The target is the flagellar biosynthesis protein FliS from Hyphomicrobiales.

Target sequence: MYPRVANAAYRQANAAVAPTVALVRVYDELIVAMTQAVRAMEEGKHETCFARIQRVTTILRGLDCALDFERGGDIAERLHKVYNSYILQLHISYTRPDRVARYRRLMDGLRSLREAWVQVALEMRGG

Starting antibody Fv, numbered sequentially along each chain: VH: QVQLVETGGGLVQPGGSLRLSCEASEITLKNKIMTWVRQAPGKGLEWVSLIINPGLFSLSDSLKGRFTVSRDNSKNTMNLEMNSLRAGDTAVYYCARRIWEDEVLDEVWGQGTTVTVSS VL: AIQLTQSPSSLSASVGDRVTITCQATHDIKKNLNWYQQKPGKAPKLLIYDASTLQTGVPSRFSGSGFGTTFTFTISSLQPEDIATYFCHQRPGFTRIFGPGTKVEIK

Backbone model:
């Protein structure tokens, strides 16, 4: 349905074929799922919260698996670390008394990446 | 209105280290794509690095392992950490920010900071 | 990897002359080429992006054209304040690839 975690940054340095617009839309879904997880967390809806966190983790693993290390070089290697760090921090943060605040900071990080990908999409536009 | 200011340049011996900083006025550097570019005396411009987001950066192949780039959002700075410096690293180092507002490109450069590697 | 070359490497012209600089890319970069001006002792300044789009505040005597692998930068009537080195720069990707520069002087 939606493209597999696609990949302008995954082909980013020199490739013009993959649309970064698709990547931005995947990040929108991440942010929606994170928002839903935080809301469920605040409302004490444990089953909903776990389902939304699982959704986030599934998307992050998909992004990680779609990385093109040959074309992406340094960026792909660092994205791998970023995605795995996020997955780890989601699990660690859930066990903390301040988990809502920690999840909001993680969500802010995803918004930052989304904004960066918008800039990459604009940079790659044309031709 | 928006200005970038590089600091941290100076004279250093071969093998030494320096940390350059790029500070922005009138705008936050958070979520902005930033670059370092250098220019050796009498030479052209050479790309050094870019940072897309904290933890997400790339360096020129020849500088990997010696240089790293980071962002400190609390100080609104981008930093270039330079280690194992060589005479060939002598240059003016510029930071720059590029942002698209729809179809209009906005790009800002600092005035540069000079690094001299000499024994 | 994409590389850029410029010609000429330097030129000398009179005030009022038309000046033309060429940039060549090793691969098709479509219109993804920018032009910069760098005056002595100053940081580079963006003049033209996407081959032909004039940056806000840049005088209309500056223009650019091209597509694919060959790009042209023109100053229609050279002024004394245009003494500078001009660089082409390939836009796509995370890295910035610059041409070697063309030094423009007044006779």
């Amino acid at each position: 349905m939606y493209p597999r975690v696609a990949n302008a940054a995954y082909r980013q340095a020199n490739a013009a074929v993959a649309p970064t617009v698709a990547l931005v839309r995947v990040y929108d879904e991440l942010i929606v799922a994170m928002t839903q997880a935080v809301r469920a967390m605040e409302e004490g809806k444990h089953e909903t919260c776990f389902a939304r966190i699982q959704r986030v983790t599934t998307i992050l693993r998909g992004l990680d698996c779609a990385l093109d290390f040959e074309r992406g070089g340094d960026i792909a290697e660092r994205l791998h670390k970023v995605y795995n760090s996020y997955i780890l921090q989601l699990h660690i943060s859930y066990t903390r008394p301040d988990r809502v605040a920690r999840y909001r900071r993680l969500m802010d990080g995803l918004r930052s990446l989304r904004e960066a990908w918008v800039q990459v999409a604009l940079e790659m536009r044309g031709g | 209105q928006v200005q970038l200011v590089e600091t941290g340049g100076g004279l250093v011996q071969p093998g030494g280290s320096l940390r350059l900083s790029c500070e922005a006025s009138e705008i936050t550097l958070k979520n902005k794509i930033m670059t370092w570019v250098r220019q050796a005396p009498g030479k052209g411009l050479e790309w050094v690095s870019l940072i897309i987001n904290p933890g997400l950066f790339s360096l020129s192949d020849s500088l990997k392992g010696r240089f790293t780039v980071s962002r400190d959002n609390s100080k609104n700075t981008m930093n270039l950490e330079m280690n194992s410096l060589r005479a060939g690293d002598t240059a003016v180092y510029y930071c720059a920010r590029r942002i698209w507002e729809d179809e209009v490109l906005d790009e800002v450069w600092g005035q540069g900071t000079t690094v001299t590697v000499s024994s | 990897a994409i590389q850029l070359t410029q010609s000429p490497s330097s030129l000398s012209a009179s005030v009022g002359d038309r000046v033309t600089i060429t940039c060549q890319a090793t691969h098709d970069i479509k219109k993804n080429l920018n032009w910069y001006q760098q005056k002595p002792g100053k940081a580079p300044k963006l003049l033209i992006y996407d081959a032909s789009t004039l940056q806000t505040g840049v005088p209309s005597r500056f223009s650019g054209s091209g597509f694919g692998t060959t790009f042209t930068f023109t100053i229609s009537s050279l002024q004394p304040e245009d003494i500078a080195t001009y660089f082409c720069h390939q836009r796509p990707g995370f890295t910035r690839i610059f041409g070697p520069g063309t030094k423009v002087e007044i006779k």

Every structure and binding outcome here is computed, and none has been measured experimentally.

## Trial 1: Three loops

VH Phe57Met/Trp100Tyr with VL Gly93Ile gives a predicted gain and becomes the parent sequence. In CDR-H3, VH Tyr100 keeps tryptophan's hydrogen bonds to target Gln119 and Glu123 and adds packing against Gln119. In CDR-L3, VL Ile93 makes a backbone hydrogen bond to target Glu123, which glycine only grazed. In CDR-H2, VH Met57 still rests on target Arg78 but loses its backbone bond there. No single mutation can take the credit.

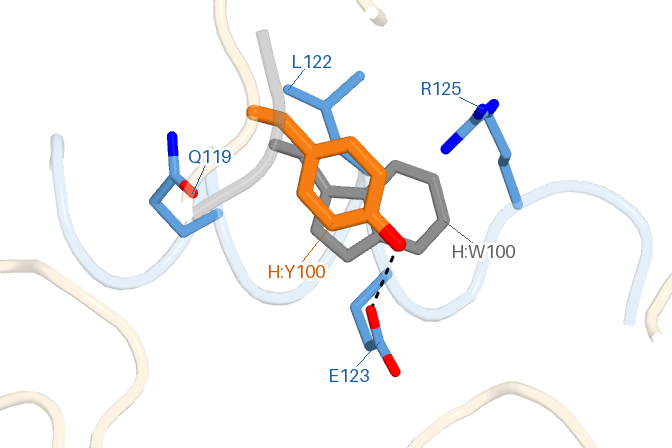
VH Trp100Tyr beside target Gln119, Leu122, Glu123 and Arg125, with the old side chain gray, the new one orange and target residues blue. Each close-up shows one of several predicted models, with close polar atoms joined by dashes; the text follows the consensus of the predictions, so the two can differ.

## Trial 2: Two arginines and a leucine

VH Leu59Lys/Arg98Trp with VL Arg91Leu produces a large predicted loss, leaving no reliable binding pose. VH Arg98 formed a salt bridge with target Glu123, and VL Arg91 hydrogen-bonded to the backbone of target Glu123 and Arg125. Hydrophobic replacements are poorly suited to either job, a likely explanation. VH Leu59 had little contact to lose.

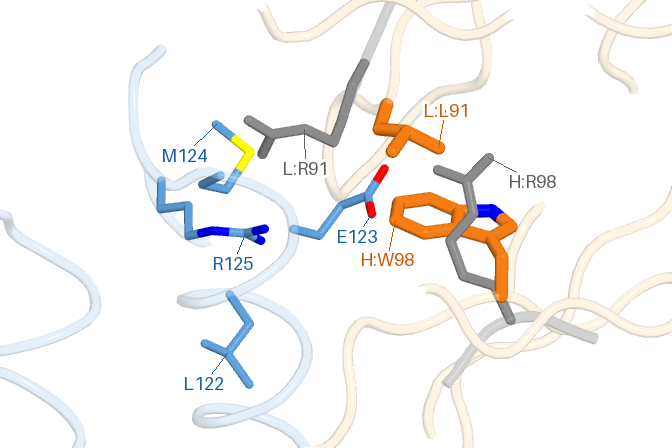
VL Arg91Leu and VH Arg98Trp, overlaid on the parent pose near target Leu122 through Arg125.

## Trial 3: VH 53 and 58

With VH Asn53Lys/Ser58Gly, the predicted loss is large and the complex becomes uncertain. In CDR-H2, Asn53 hydrogen-bonded to target Ser112 and sat against Leu113 and Ala116, where a long, charged lysine may fit badly. Glycine also removes the side chain of VH Ser58, which lay against target Ile75.

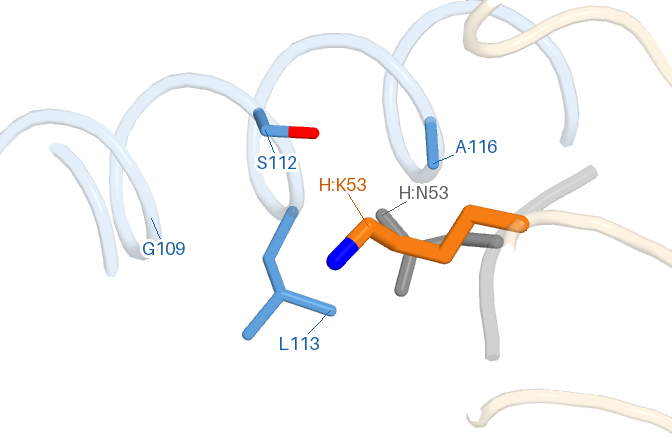
VH Asn53Lys near target Ser112, Leu113 and Ala116.

## Trial 4: VH 53 and 57

VH Asn53Arg/Met57Tyr also brings a large predicted loss, without a dependable pose. Arginine again puts a long cation where asparagine met target Ser112. VH 57 has already accommodated an aromatic ring beside target Arg78, so suspicion leans toward VH 53, although neither mutation is tested alone.

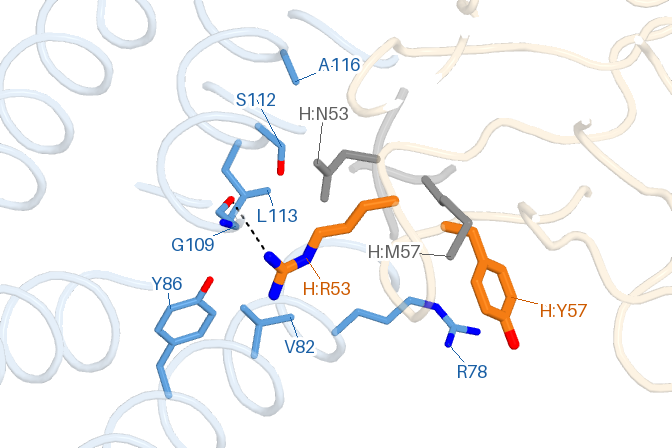
VH Asn53Arg/Met57Tyr with target Arg78, Ser112, Leu113 and Ala116.

## Trial 5: Larger side chains in CDR-H2

A large predicted loss follows VH Ile52Tyr/Asn53Phe/Ser58Val, and the antibody cannot be placed confidently. VH Ile52 and Asn53 both lay against target Ala116, so two rings may crowd that helix. Phenylalanine also cannot supply asparagine's side-chain hydrogen bond. The effect of valine at VH 58, beside target Ile75, is unresolved.

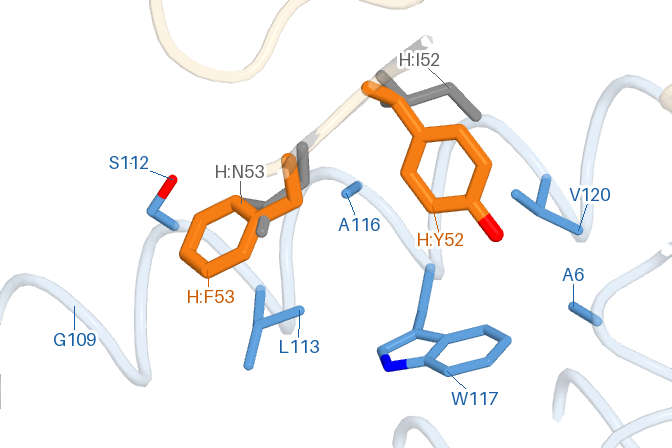
VH Ile52Tyr/Asn53Phe, overlaid on the parent pose near target Ser112, Ala116 and Val120.

## Trial 6: VH 31 and 54

VH Asn31Leu/Pro54Gln leads to a large predicted loss and no trustworthy pose. In CDR-H1, Asn31 hydrogen-bonded to target Ser112 and packed against Glu115, a polar patch that may not suit leucine. VH Pro54 scarcely reached target Arg78, but its ring may have helped shape CDR-H2.

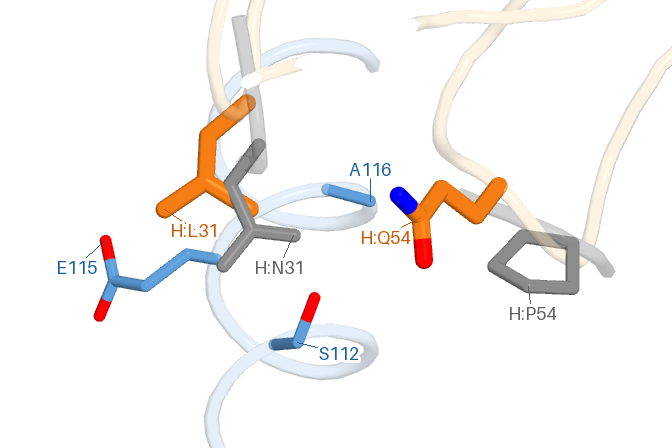
VH Asn31Leu/Pro54Gln, shown with target Ser112, Glu115 and Ala116.

## Trial 7: The CDR-H2 glycine

VH Gly55Val delivers a large predicted gain and joins the parent sequence. Glycine only brushed the target, whereas valine packs against target Arg78, Leu79 and Leu113. Its backbone hydrogen-bonds to Arg78, and VH Met57 regains its own backbone bond there. Valine probably fills a hydrophobic gap between helices, outweighing the packing that VH Asn53 and Ser58 give up.

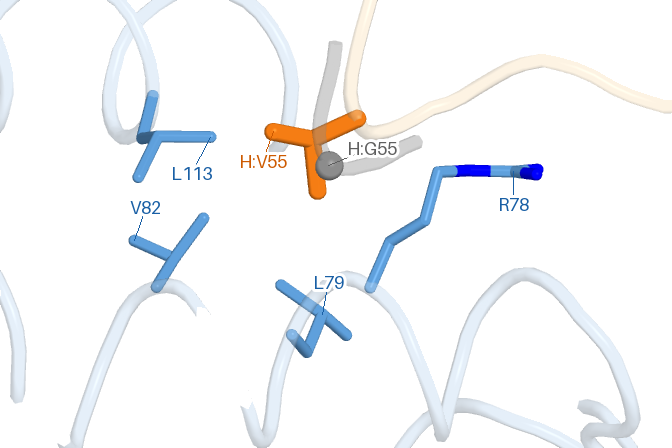
VH Gly55Val among target Arg78, Leu79, Val82 and Leu113.

## Trial 8: An isomer at VH 52

VH Ile52Leu results in a predicted loss. Both side chains pack against target Ala116, so the contacts do not explain the difference.

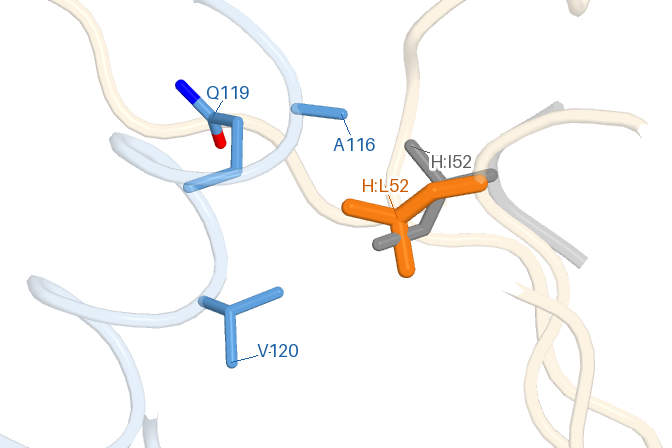
VH Ile52Leu beside target Ala116, Gln119 and Val120.

## Trial 9: A leucine in each chain

Pairing VH Ile52Leu with VL Arg91Leu gives a predicted loss. VH Leu52 stays on target Ala116, but VL Leu91 forfeits arginine's hydrogen bonds to the backbone of target Glu123 and Arg125. The pose shifts, and VL Ile93 loses its bond to Glu123. Arginine may hold this loop in place, but Ile52Leu is unfavorable alone, so the blame cannot be divided.

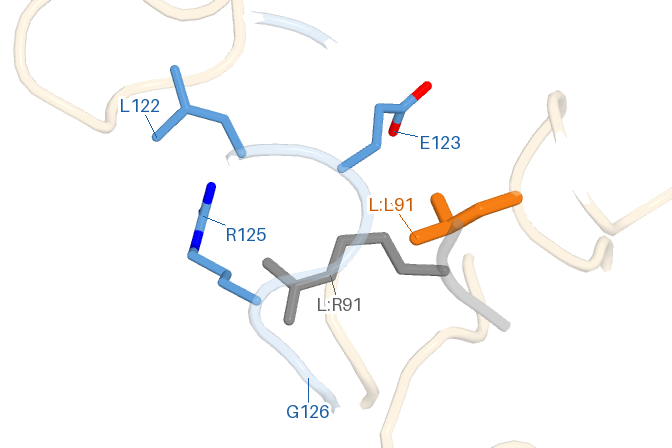
VL Arg91Leu near target Leu122, Glu123, Arg125 and Gly126.

## Trial 10: CDR-H1 and VH 55

For VH Lys30Gln/Ile33Arg/Val55Glu, the result is a large predicted loss with no credible pose. Glutamate puts a charge where valine met target Leu79 and Leu113, plausibly a cost that nearby Arg78 cannot repay. Arginine may also disrupt the packing VH Ile33 provided against target Gln119 and Glu123. VH Lys30 made almost no contact.

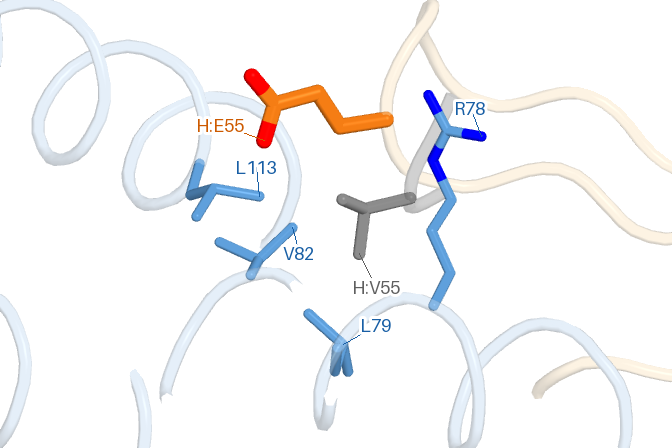
VH Val55Glu among target Arg78, Leu79, Val82 and Leu113.

## Trial 11: An aspartate in CDR-H3

VH Ile99Asp leaves predicted binding essentially unchanged and is not kept. Aspartate hydrogen-bonds to target Gln119, which isoleucine hardly reached. Meanwhile, target Ala116 gains packing from VH Asn31 and loses it from VH Leu56. A new hydrogen bond need not improve the whole interface.

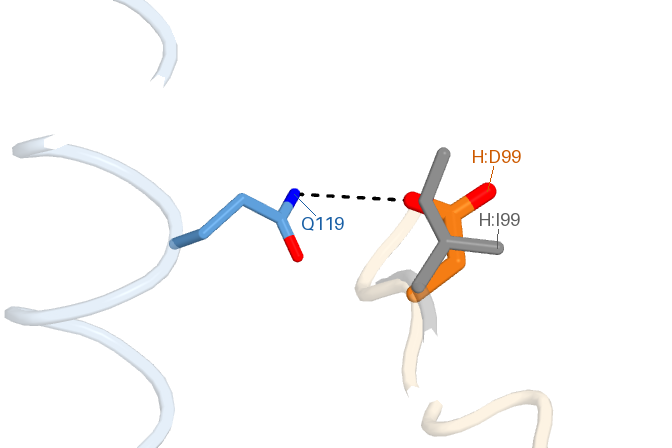
VH Ile99Asp beside target Gln119.

## Trial 12: VH 99 and VL 93

VH Ile99Leu with VL Ile93Lys comes out as a predicted loss. VH Leu99 remains at the fringe of target Gln119. VL Lys93 leans on target Met124 instead of packing and bonding with Glu123, while VL Arg91 and Phe94 lose packing against target Arg125 and Met124, respectively. This CDR-L3 rearrangement seems the likelier cause.

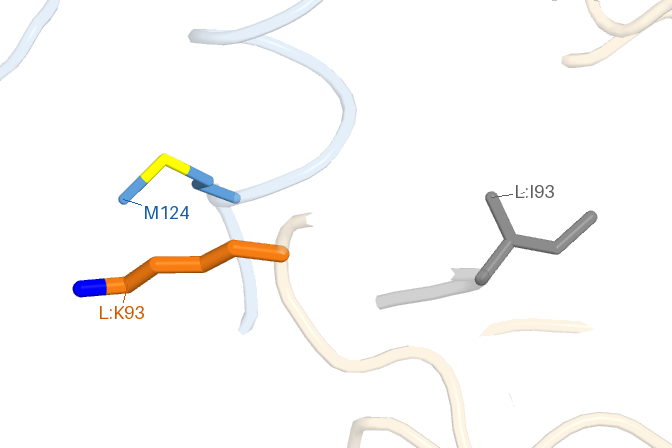
VL Ile93Lys near target Met124, with the parent overlaid on the new pose.

## Trial 13: VH 52 and 99

VH Ile52Leu/Ile99Asp yields a predicted gain, and both mutations enter the parent sequence. Leu52 now reaches target Val120 as well as Ala116, while Asp99 hydrogen-bonds to target Gln119. VH Asn31 adds a bond to the backbone of target Ser112 and packing on Ala116. Neither mutation helped alone, which suggests that together they seat the antibody differently along this helix.

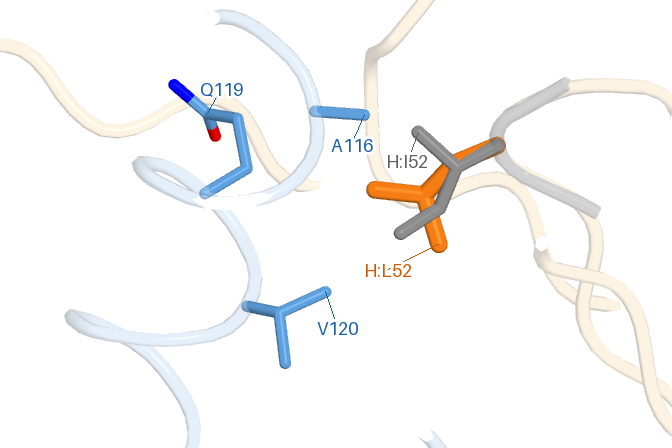
VH Ile52Leu beside target Ala116, Gln119 and Val120.

## Trial 14: VH 31, VH 56 and VL 91

VH Asn31Ile/Leu56Gln with VL Arg91Gln causes a large predicted loss, and no pose is convincing. Isoleucine lacks the amide that VH Asn31 offered target Ser112. Glutamine makes VH 56 polar where leucine packed against target Ala116 and Trp117. At VL 91, it may be too short to replace arginine's bonds to the target backbone. Any of these could contribute.

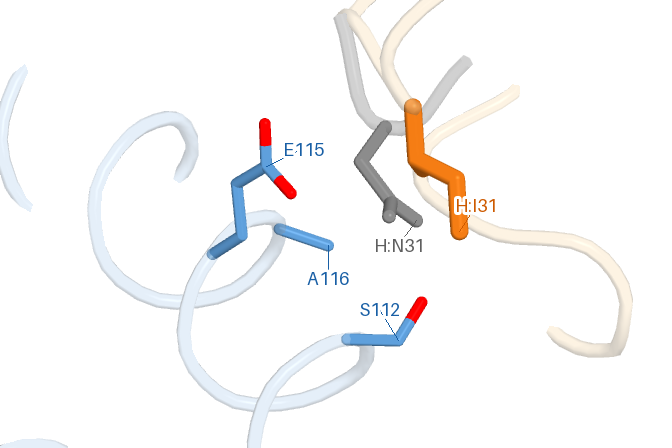
VH Asn31Ile, overlaid on the parent pose near target Ser112, Glu115 and Ala116.

## Trial 15: Three reversions

Restoring starting residues through VH Val55Gly/Met57Phe and VL Ile93Gly incurs a large predicted loss. VH Phe57 and VL Gly93 retain their backbone bonds to target Arg78 and Glu123, respectively. VH Gly55, however, loses valine's packing and hydrogen bond. The pose shifts, and VH Asn31 and Leu52 stop packing against target Ala116. Given trial 7, the missing valine is the leading suspect.

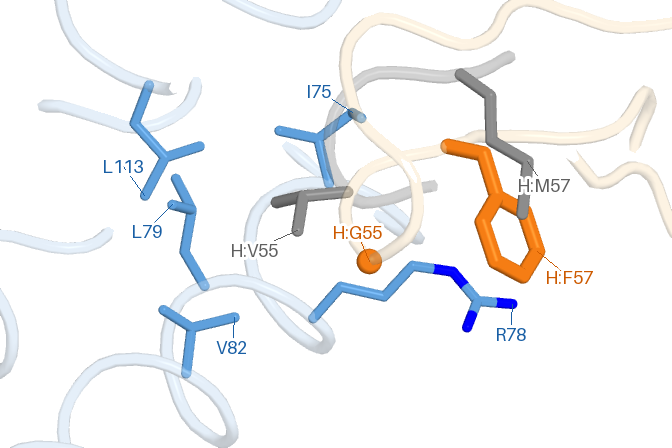
VH Val55Gly/Met57Phe near target Ile75, Arg78, Leu79 and Leu113.

## The resulting design

The best design comes from trial 13 and carries VH Ile52Leu/Gly55Val/Phe57Met/Ile99Asp/Trp100Tyr with VL Gly93Ile. It shows a large predicted gain over the start, with a confidently modelled interface.

Its sequence is: VH: QVQLVETGGGLVQPGGSLRLSCEASEITLKNKIMTWVRQAPGKGLEWVSLILNPVLMSLSDSLKGRFTVSRDNSKNTMNLEMNSLRAGDTAVYYCARRDYEDEVLDEVWGQGTTVTVSS VL: AIQLTQSPSSLSASVGDRVTITCQATHDIKKNLNWYQQKPGKAPKLLIYDASTLQTGVPSRFSGSGFGTTFTFTISSLQPEDIATYFCHQRPIFTRIFGPGTKVEIK

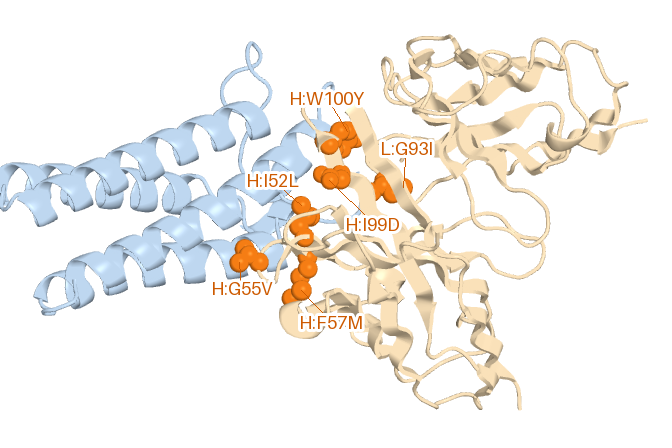
The final complex, with the target pale blue, the binder pale orange and side chains that differ from the start as orange spheres.

## What FliS wants from a binder

Most clearly, the predictions favor a compact hydrophobic side chain at VH 55, with valine meeting target Arg78, Leu79 and Leu113. Nearby, they support methionine at VH 57 against target Arg78 and leucine at VH 56 against target Ala116 and Trp117. Leucine at VH 52 is favored when paired with aspartate at VH 99, which bonds to target Gln119.

Around target Ser112, the favored designs keep small polar asparagines at VH 31 and 53. Target Glu123 is the other hub, engaged by the charge of VH Arg98, the ring and hydrogen bonding of VH Tyr100, the long polar side chain of VL Arg91 and the backbone of VL Ile93.

The predictions argue against glycine or glutamate at VH 55, bulky residues at VH 53, aromatic crowding at VH 52, hydrophobic residues at VH 31, lysine at VL 93 and replacing either arginine. Most of these warnings come from combined mutations, so they are less certain than the case for VH Val55.